The surface our binder covers is mostly loops, with a few turns of helix, and it is rich in arginine and lysine, with some acidic and nonpolar side chains among them. It belongs to an arsenate reductase from Pseudomonadota. However plausible they seem, the structures and binding effects here are all computed, not measured.

Here is the target: MITYWHNPRCSKSRAGLAFFEEKGVTVDVRLYQKDGPTLAELTKVQALLDVPAIQMMRRKDALFKELNLSADMDDAALLAAMAEHPALIERPIAFTATTARIGRPTEALAELL

And here is the starting minibinder, 65 residues long: QYFFTEEEIKNMELNMRELDSMVLDIETPKEYRDFINFYRSIRPRMSRRDRRRLMRRLRRHLRNQ

A model of the two together, with the target as the first chain:
């Protein structure tokens, strides 16, 4: 089962859904800005992505600076910030029990098939 | 349908945070053209200050690519 963190206002997030639809793959859509991921979920997804927490974030978003975040903060602090403020989370992110990818470019999502 | 429909645009609540967020998503020439067409549709509903702010954000974003 693929879980898909979706923002309907984001064209890249819409492209990722279309990518799976075109391949006949059903995904479990989560509107993560409305139903925010927990710290535990974000920690698991970071482990699956195998990247520093900063690479899961929209660091150029004004909210990042407004919250006085920095790229050299500990992953734990950045994960906590994403749990509190889901708008900081890069999208789309899709994952299974074993694998996660950020859909930038959209074709990266093919690794979940 | 990767981009917003005309009905979605007409009914969209304009929020500068969301507009700035859309600018950050621009990576390709097609996405740039889509954004410019979108901007033309919403421009009449924006203040002059917000128009200047959004275009400044767009220019900065494009320089950093």
């Amino acid at each position: 089962m693929i879980t898909y963190w979706h923002n309907p206002r984001c064209s890249k997030s819409r492209a990722g859904l279309a990518f799976f639809e075109e391949k006949g793959v059903t995904v479990d859509v989560r509107l993560y800005q409305k139903d925010g991921p927990t710290l535990a979920e974000l920690t698991k997804v970071q482990a699956l992505l195998d990247v520093p927490a900063i690479q899961m974030m929209r660091r150029k978003d004004a909210l990042f600076k407004e919250l006085n975040l920095s790229a050299d903060m500990d992953d734990a602090a950045l994960l906590a910030a994403m749990a509190e403020h889901p708008a900081l989370i890069e999208r789309p992110i899709a994952f299974t029990a074993t694998t996660a990818r950020i859909g930038r470019p959209t074709e990266a999502l093919a690794e979940l098939l | 349908q990767y981009f917003f429909t005309e009905e979605e645009i007409k009914n969209m609540e304009l929020n500068m945070r969301e507009l700035d967020s859309m600018v950050l998503d621009i990576e390709t020439p097609k996405e740039y053209r889509d954004f410019i067409n979108f901007y033309r549709s919403i421009r009449p509903r924006m203040s002059r200050r917000d128009r200047r702010r959004l275009m400044r954000r767009l220019r900065r974003h494009l320089r950093n690519q």

Residues are the binder's unless I assign them to the target. In the second helix, D25 forms salt bridges with target R58, R91 and R104, S21 hydrogen-bonds to target R58 and R91, and R17 pairs with target E66. Further along, E27 and E31 both meet target K12. This design is our first lead, and each variant is built on whichever design leads at the time.

We begin with F4→N, a mutant that should bind the target about as well as the current lead. The phenylalanine, in the opening loop, rests against target R9, whereas the asparagine only grazes target P8 and R14. The binder shifts, Y2 loses contacts, and E18 and M22 settle against target R9, perhaps making up the difference. We keep F4.

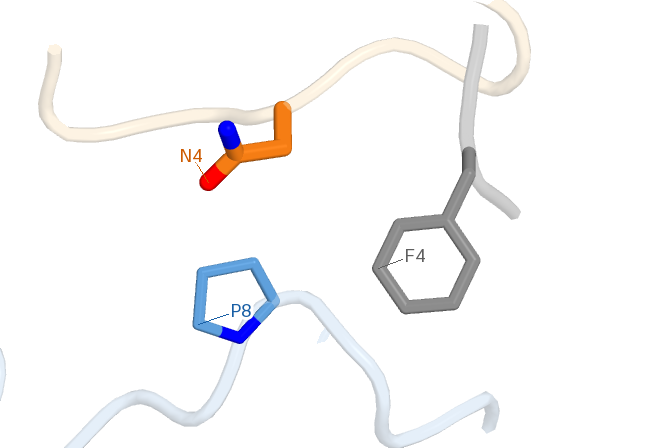
F4→N near target P8, with the old binder laid onto the new pose; in close-ups the old side chain is gray, the new one orange and the target's residues blue. Dashes in these pictures mark polar contacts in a single prediction; the text follows the consensus of the predictions, so the two can differ.

Relative to the current lead, D25→Y is predicted to make the interaction weaker. The aspartate sits among target R58, R91 and R104, and with tyrosine there the binder has no reliable placement. A bulky, neutral ring is presumably a poor substitute for a carboxylate among arginines.

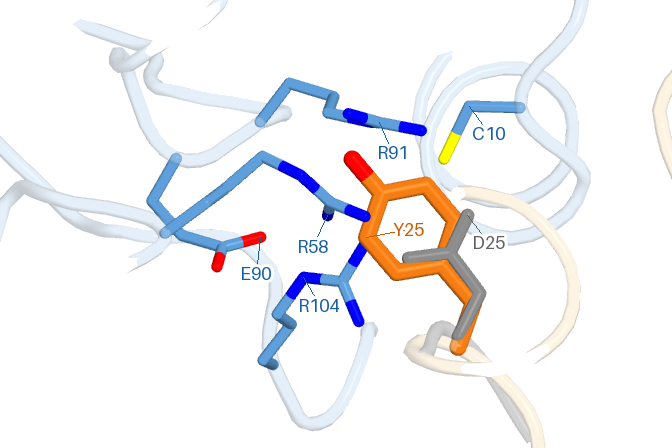
D25→Y laid onto the earlier pose, beside target R58, E90, R91 and R104.

Swapped into the current lead, E13→V, L24→F and E31→R are expected to impair binding. Beforehand, E13 brushes target R9, L24 lies against target K60 and D61, and E31 pairs with target K12; the new contacts are uncertain. Arginine facing lysine could be repulsive, but we cannot single it out.

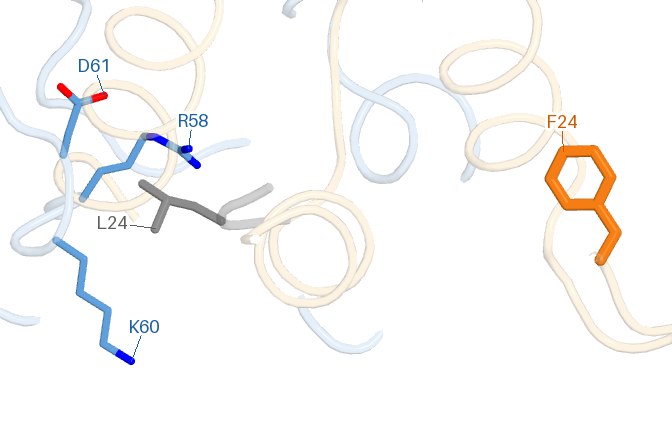
L24→F laid onto the earlier pose, beside target R58, K60 and D61.

The mutant carrying Y2→E, E13→P and R17→Y should bind far more avidly than the current lead. Position 17 trades its salt bridge to target E66 for a ring lying across target A62, L63 and E66, a plausible fit for that partly nonpolar stretch of helix. P13 makes a backbone hydrogen bond to target R9, which E13 hardly reaches. Position 2 gives up target R14, A15, A18 and E22 for a light touch on target L17 and V29.

The pose shifts too: E8 loses its salt bridge to target R14, while Q1 and F3 find new partners. This variant alone cannot divide the credit, and we carry all three mutations forward.

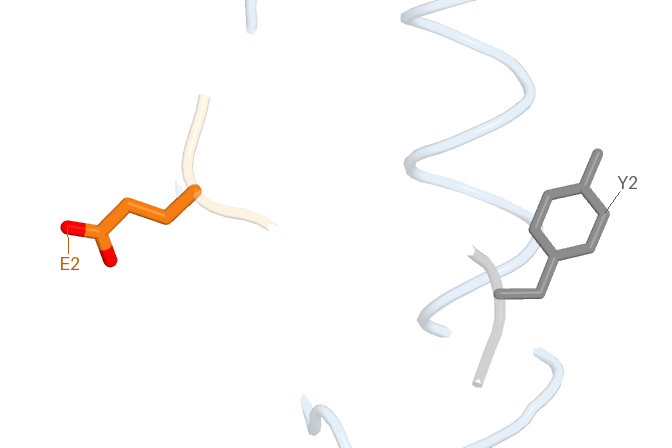
Y2→E, with the old binder laid onto the new pose and no target residue close enough to draw.

Against this new lead, F3→Y, I9→Y and S21→D make the predicted interaction much weaker. In the lead, F3 touches target L17 and E21, I9 lies along target P8 and R9, and S21 hydrogen-bonds to target R58, D61 and R91. The variant cannot be placed with confidence, so crowding by the tyrosines and charge repulsion from target D61 are only possibilities.

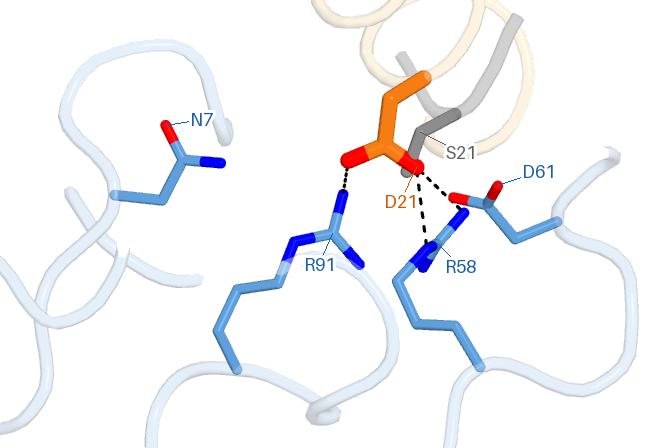
S21→D with target N7, R58, D61 and R91.

Introducing F4→Q, M12→Q and D25→W should severely impair binding. F4 now nestles against target H6, P8 and L31, and M12 against target P8 and R9. Both become polar, while tryptophan removes the charge that D25 offers the target's arginines. No dependable pose emerges, and any of these losses could contribute.

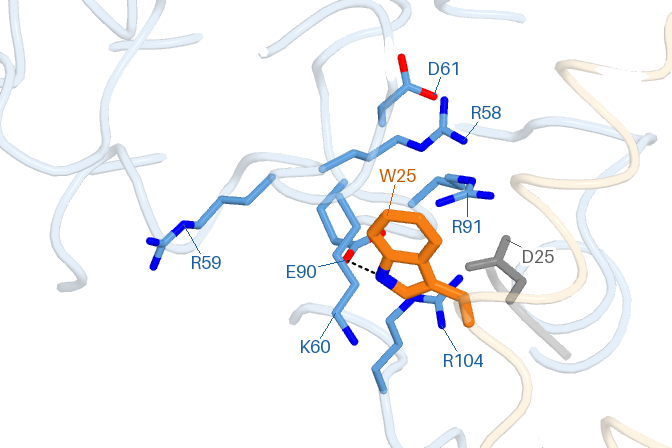
D25→W with target residues including R58, E90, R91 and R104.

The Y17→R mutant should bind far less avidly than the current lead. Arginine recovers its salt bridge to target E66 but gives up the ring's contact with target A62 and L63, and the binder shifts. Here one of the earlier three mutations is undone alone, so we can say the tyrosine matters to this lead. Covering nonpolar surface is probably worth more here than an ion pair that competes with water.

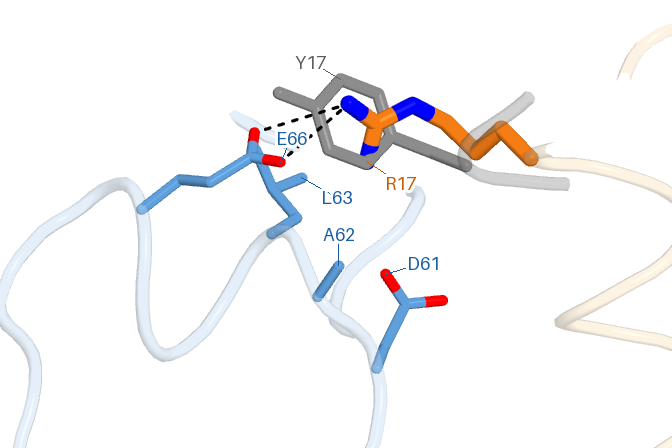
Y17→R with target D61, A62, L63 and E66.

Relative to the current lead, Q1→V, E18→A and D25→R make the computed interaction far weaker. They remove side chains that hydrogen-bond to the backbone of target V25, hydrogen-bond to target N7, and bridge the target's arginine cluster, respectively. The new arrangement is unresolved, though pushing another arginine into that cluster is a likely liability.

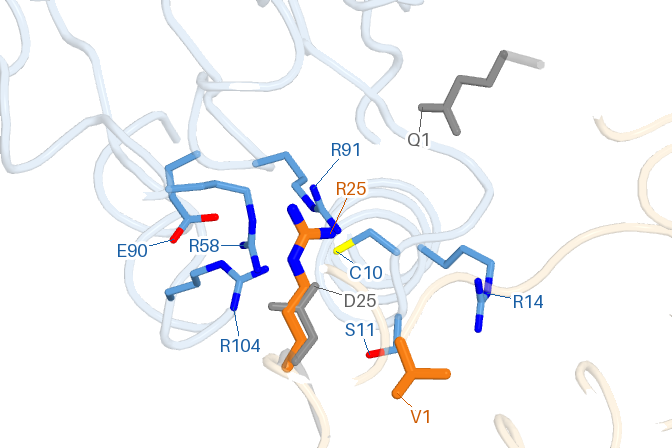
D25→R and Q1→V laid onto the earlier pose, with target residues including R14, R58, R91 and R104.

On its own, the E31→S change is predicted to impair binding sharply. From the third helix, E31 hydrogen-bonds to target S11 and forms a salt bridge with target K12. With serine, the binder finds no convincing position. Serine is short and neutral, so I infer that this site needs the glutamate's charge, its reach, or both.

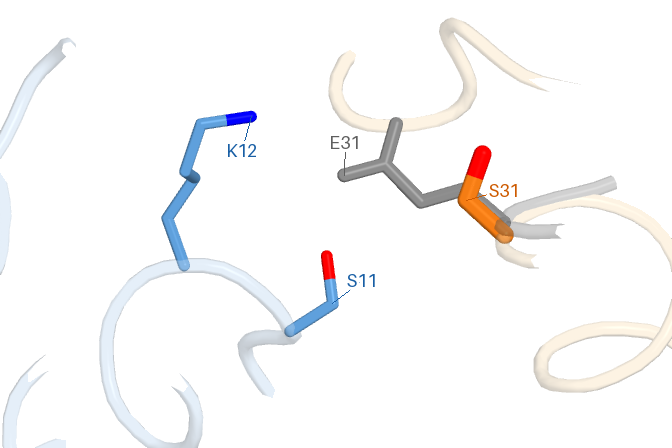
E31→S with target S11 and K12.

The variant with M12→G, Y17→R and R57→A should bind much less avidly than the current lead. Glycine keeps the backbone hydrogen bond to target R9 but loses methionine's close fit against target P8 and R9. R17 again pairs with target E66 in place of the ring's broader contact, and A57 loses a faint touch on target A62. Since Y17→R is costly alone, it may account for much of this.

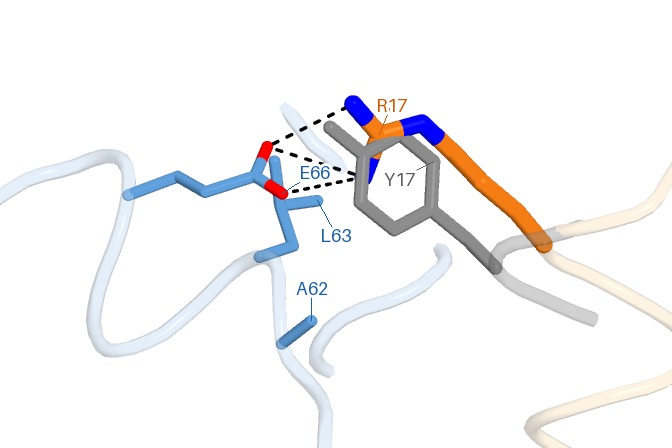
Y17→R with target A62, L63 and E66.

Together, F4→P, Y17→R and E27→D make the modelled interaction far weaker than the current lead's. The aromatic rings against target P8 and L63 both go, and the acid that reaches target K12 gets shorter. We have no trustworthy view of the new contacts, and with Y17→R present we learn little about the other two mutations.

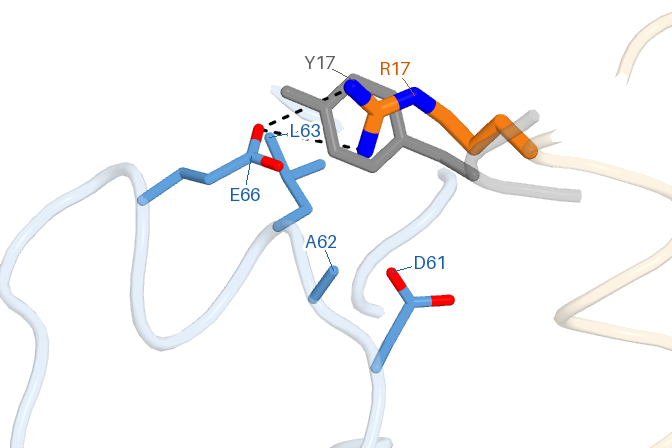
Y17→R beside target D61, A62, L63 and E66.

Swapped into the current lead, Q1→S, E18→H and L24→D should greatly reduce binding. In the lead, Q1 meets target V25 and T26, E18 meets target N7 and R9, and L24 leans on target K60 and D61. The variant's pose is uncertain, but replacing leucine with an acid beside target D61 could both lose packing and add repulsion.

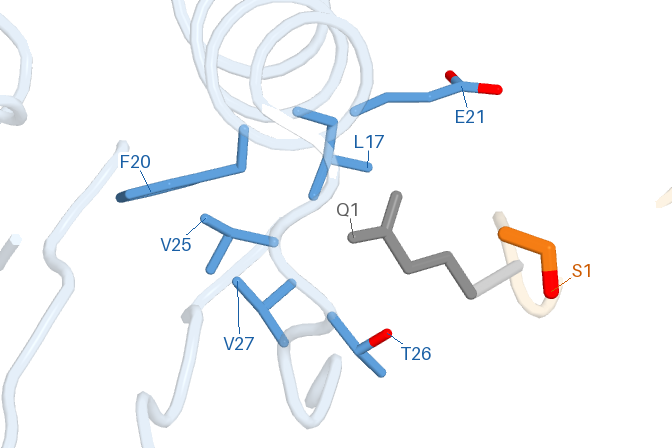
Q1→S with target residues including E21, V25 and T26.

The M12→V, F38→D and R57→V mutant should also bind far less avidly. M12 and F38 both press against target R9, while R57 just skims target A62. An arginine offers a hydrocarbon stem and a flat face as well as a charge, so stripping away its large nonpolar neighbours may hurt. Without a settled pose, that remains a guess.

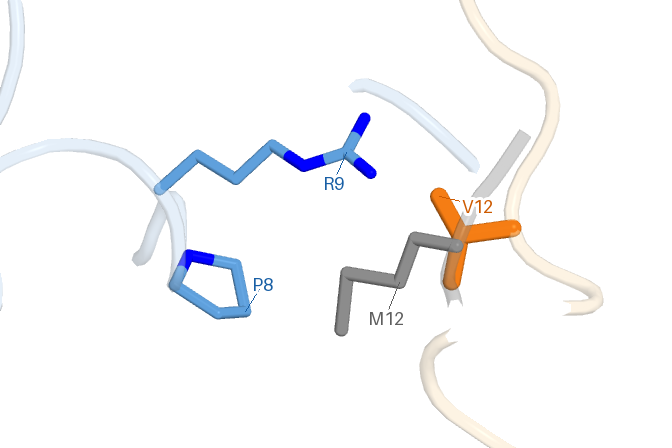
M12→V laid onto the earlier pose, beside target P8 and R9.

Relative to the current lead, S21→D alone makes the predicted interaction much weaker. An acid might look attractive near target R58 and R91, but the serine also hydrogen-bonds to target D61. A hydroxyl can both donate and accept, whereas a carboxylate only accepts and would face a like charge. That is a plausible reading, though the mutant's own contacts cannot be assigned.

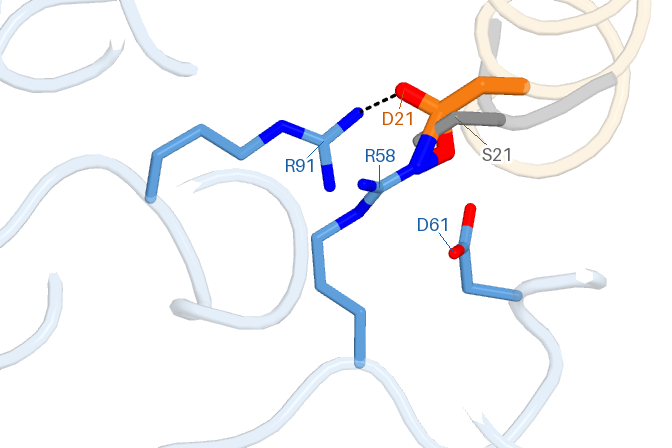
S21→D with target R58, D61 and R91.

Put into the current lead, L14→I, S41→R and P44→S are expected to boost binding. L14 only brushes target R9, and isoleucine makes no lasting contact; positions 41 and 44 make none before or after. Elsewhere, F3 moves from target L17 to target R14, F4 gains target R9, E31 settles against target S11, and Q1 lets go of target V25 and T26. Removing a proline might steady the third helix, but the contacts do not really explain the gain. All three mutations join the lead.

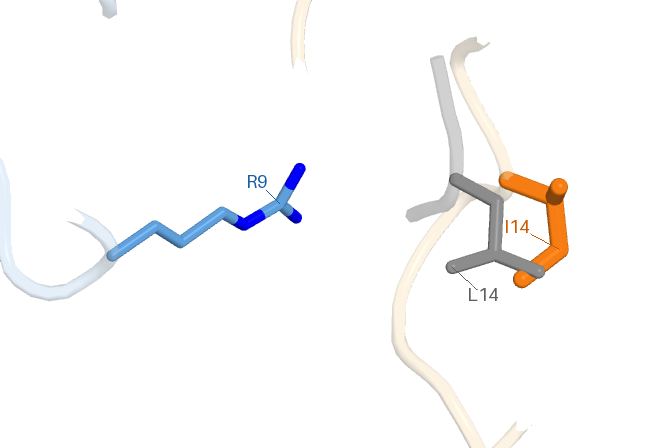
L14→I with target R9.

The mutant combining F4→I, M12→D and E18→R should bind far less avidly than this updated lead. All three original side chains lie against target R9, and E18 also hydrogen-bonds to target N7. No clear binding mode remains. Less nonpolar cover and a new positive charge beside that arginine are both reasonable suspects.

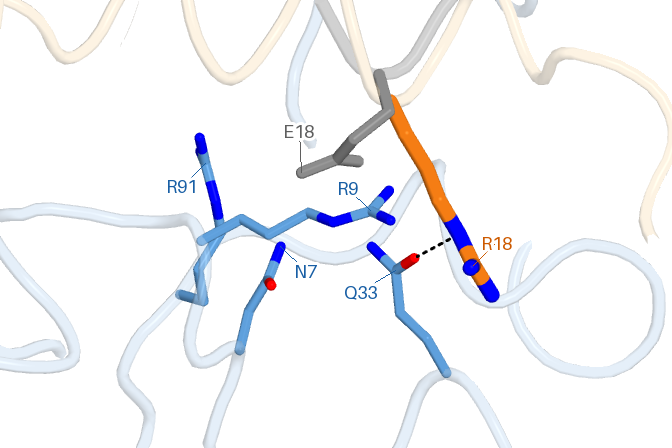
E18→R with target N7, R9, Q33 and R91.

Compared with the current lead, D34→E makes the predicted interaction stronger. The aspartate, in the third helix, scarcely reaches target R14, while the glutamate forms a salt bridge with it. The charge is the same, so the extra methylene seems to supply the missing reach. E31 loses its hydrogen bond to target S11 and D25 comes close to the like-charged target E90, but the balance is favorable and we keep E34.

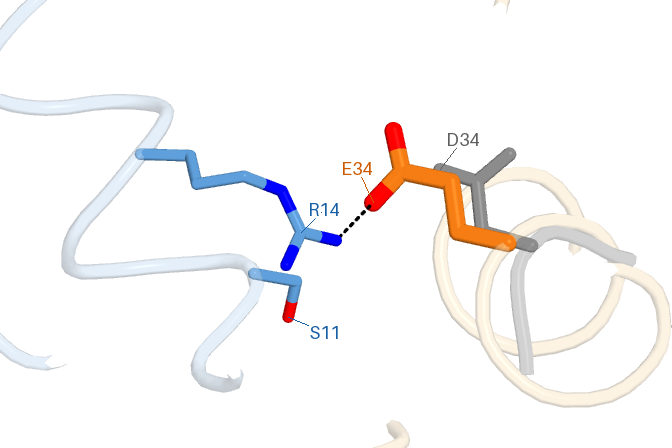
D34→E with target S11 and R14.

Swapped into the current lead, Y17→R, E34→D and R41→S should impair binding severely. Each restores a starting residue, taking away the ring against target A62 and L63, the longer acid that reaches target R14, and an arginine with no stable target partner. The resulting pose is unreliable, but the single mutations we have seen point toward positions 17 and 34.

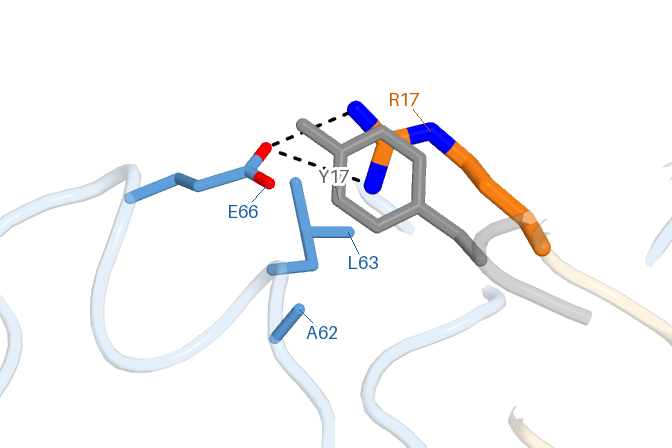
Y17→R beside target A62, L63 and E66.

The E34→S mutant should bind less avidly than the current lead. Serine still hydrogen-bonds to target R14, but the salt bridge is gone. E18 gains a salt bridge to target R91 and E31 a hydrogen bond to target S11, apparently without covering the loss. Taken with the aspartate result, this suggests that position 34 benefits from charge and length together.

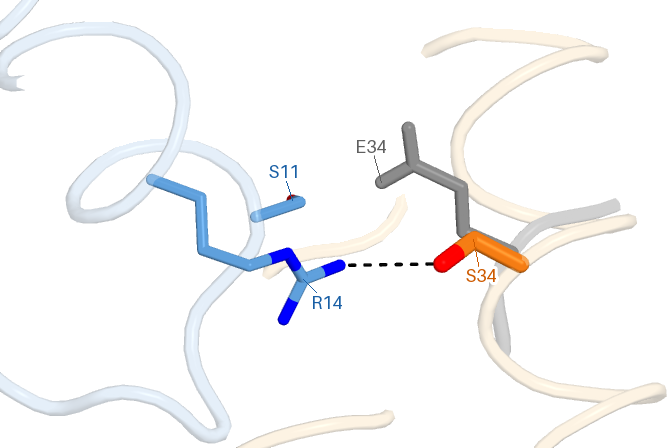
E34→S with target S11 and R14.

The best design overall therefore carries Y2→E, E13→P, L14→I, R17→Y, D34→E, S41→R and P44→S, and it is predicted to bind far better than the start, with a confidently modelled interface.

Here is its sequence: QEFFTEEEIKNMPINMYELDSMVLDIETPKEYREFINFYRRIRSRMSRRDRRRLMRRLRRHLRNQ

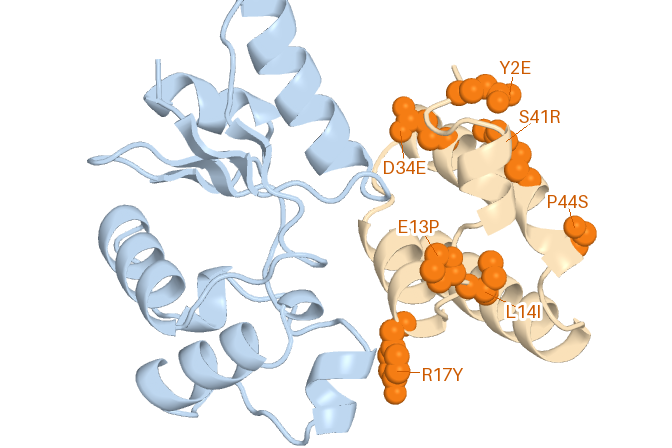
The whole final complex, with the target pale blue, the binder pale orange and the side chains that differ from the start as orange spheres.

So what does this target want from a binder? The predictions favor acids placed where they reach its basic side chains: aspartate at 25 among target R58, R91 and R104, glutamate at 31 for target K12, and glutamate at 34 for target R14. They favor a small hydroxyl at 21, between the target's arginines and its D61, and tyrosine over arginine at 17, against target A62 and L63. Each of those preferences is supported by a single mutation.

With less certainty, they favor keeping F4, M12, E18 and M22 around target R9, leucine at 24 against target K60 and D61, and E27 near target K12. That advice rests on modelled contacts and combined mutations, and position 4 does tolerate asparagine in the starting design.

The changes to avoid are neutralizing or reversing the key acids, shortening the one at 34, and trading the ring at 17 for a salt bridge. Nor do the predictions reward negative charge just anywhere on this basic surface: as position 21 shows, each side chain has to suit its immediate neighbours.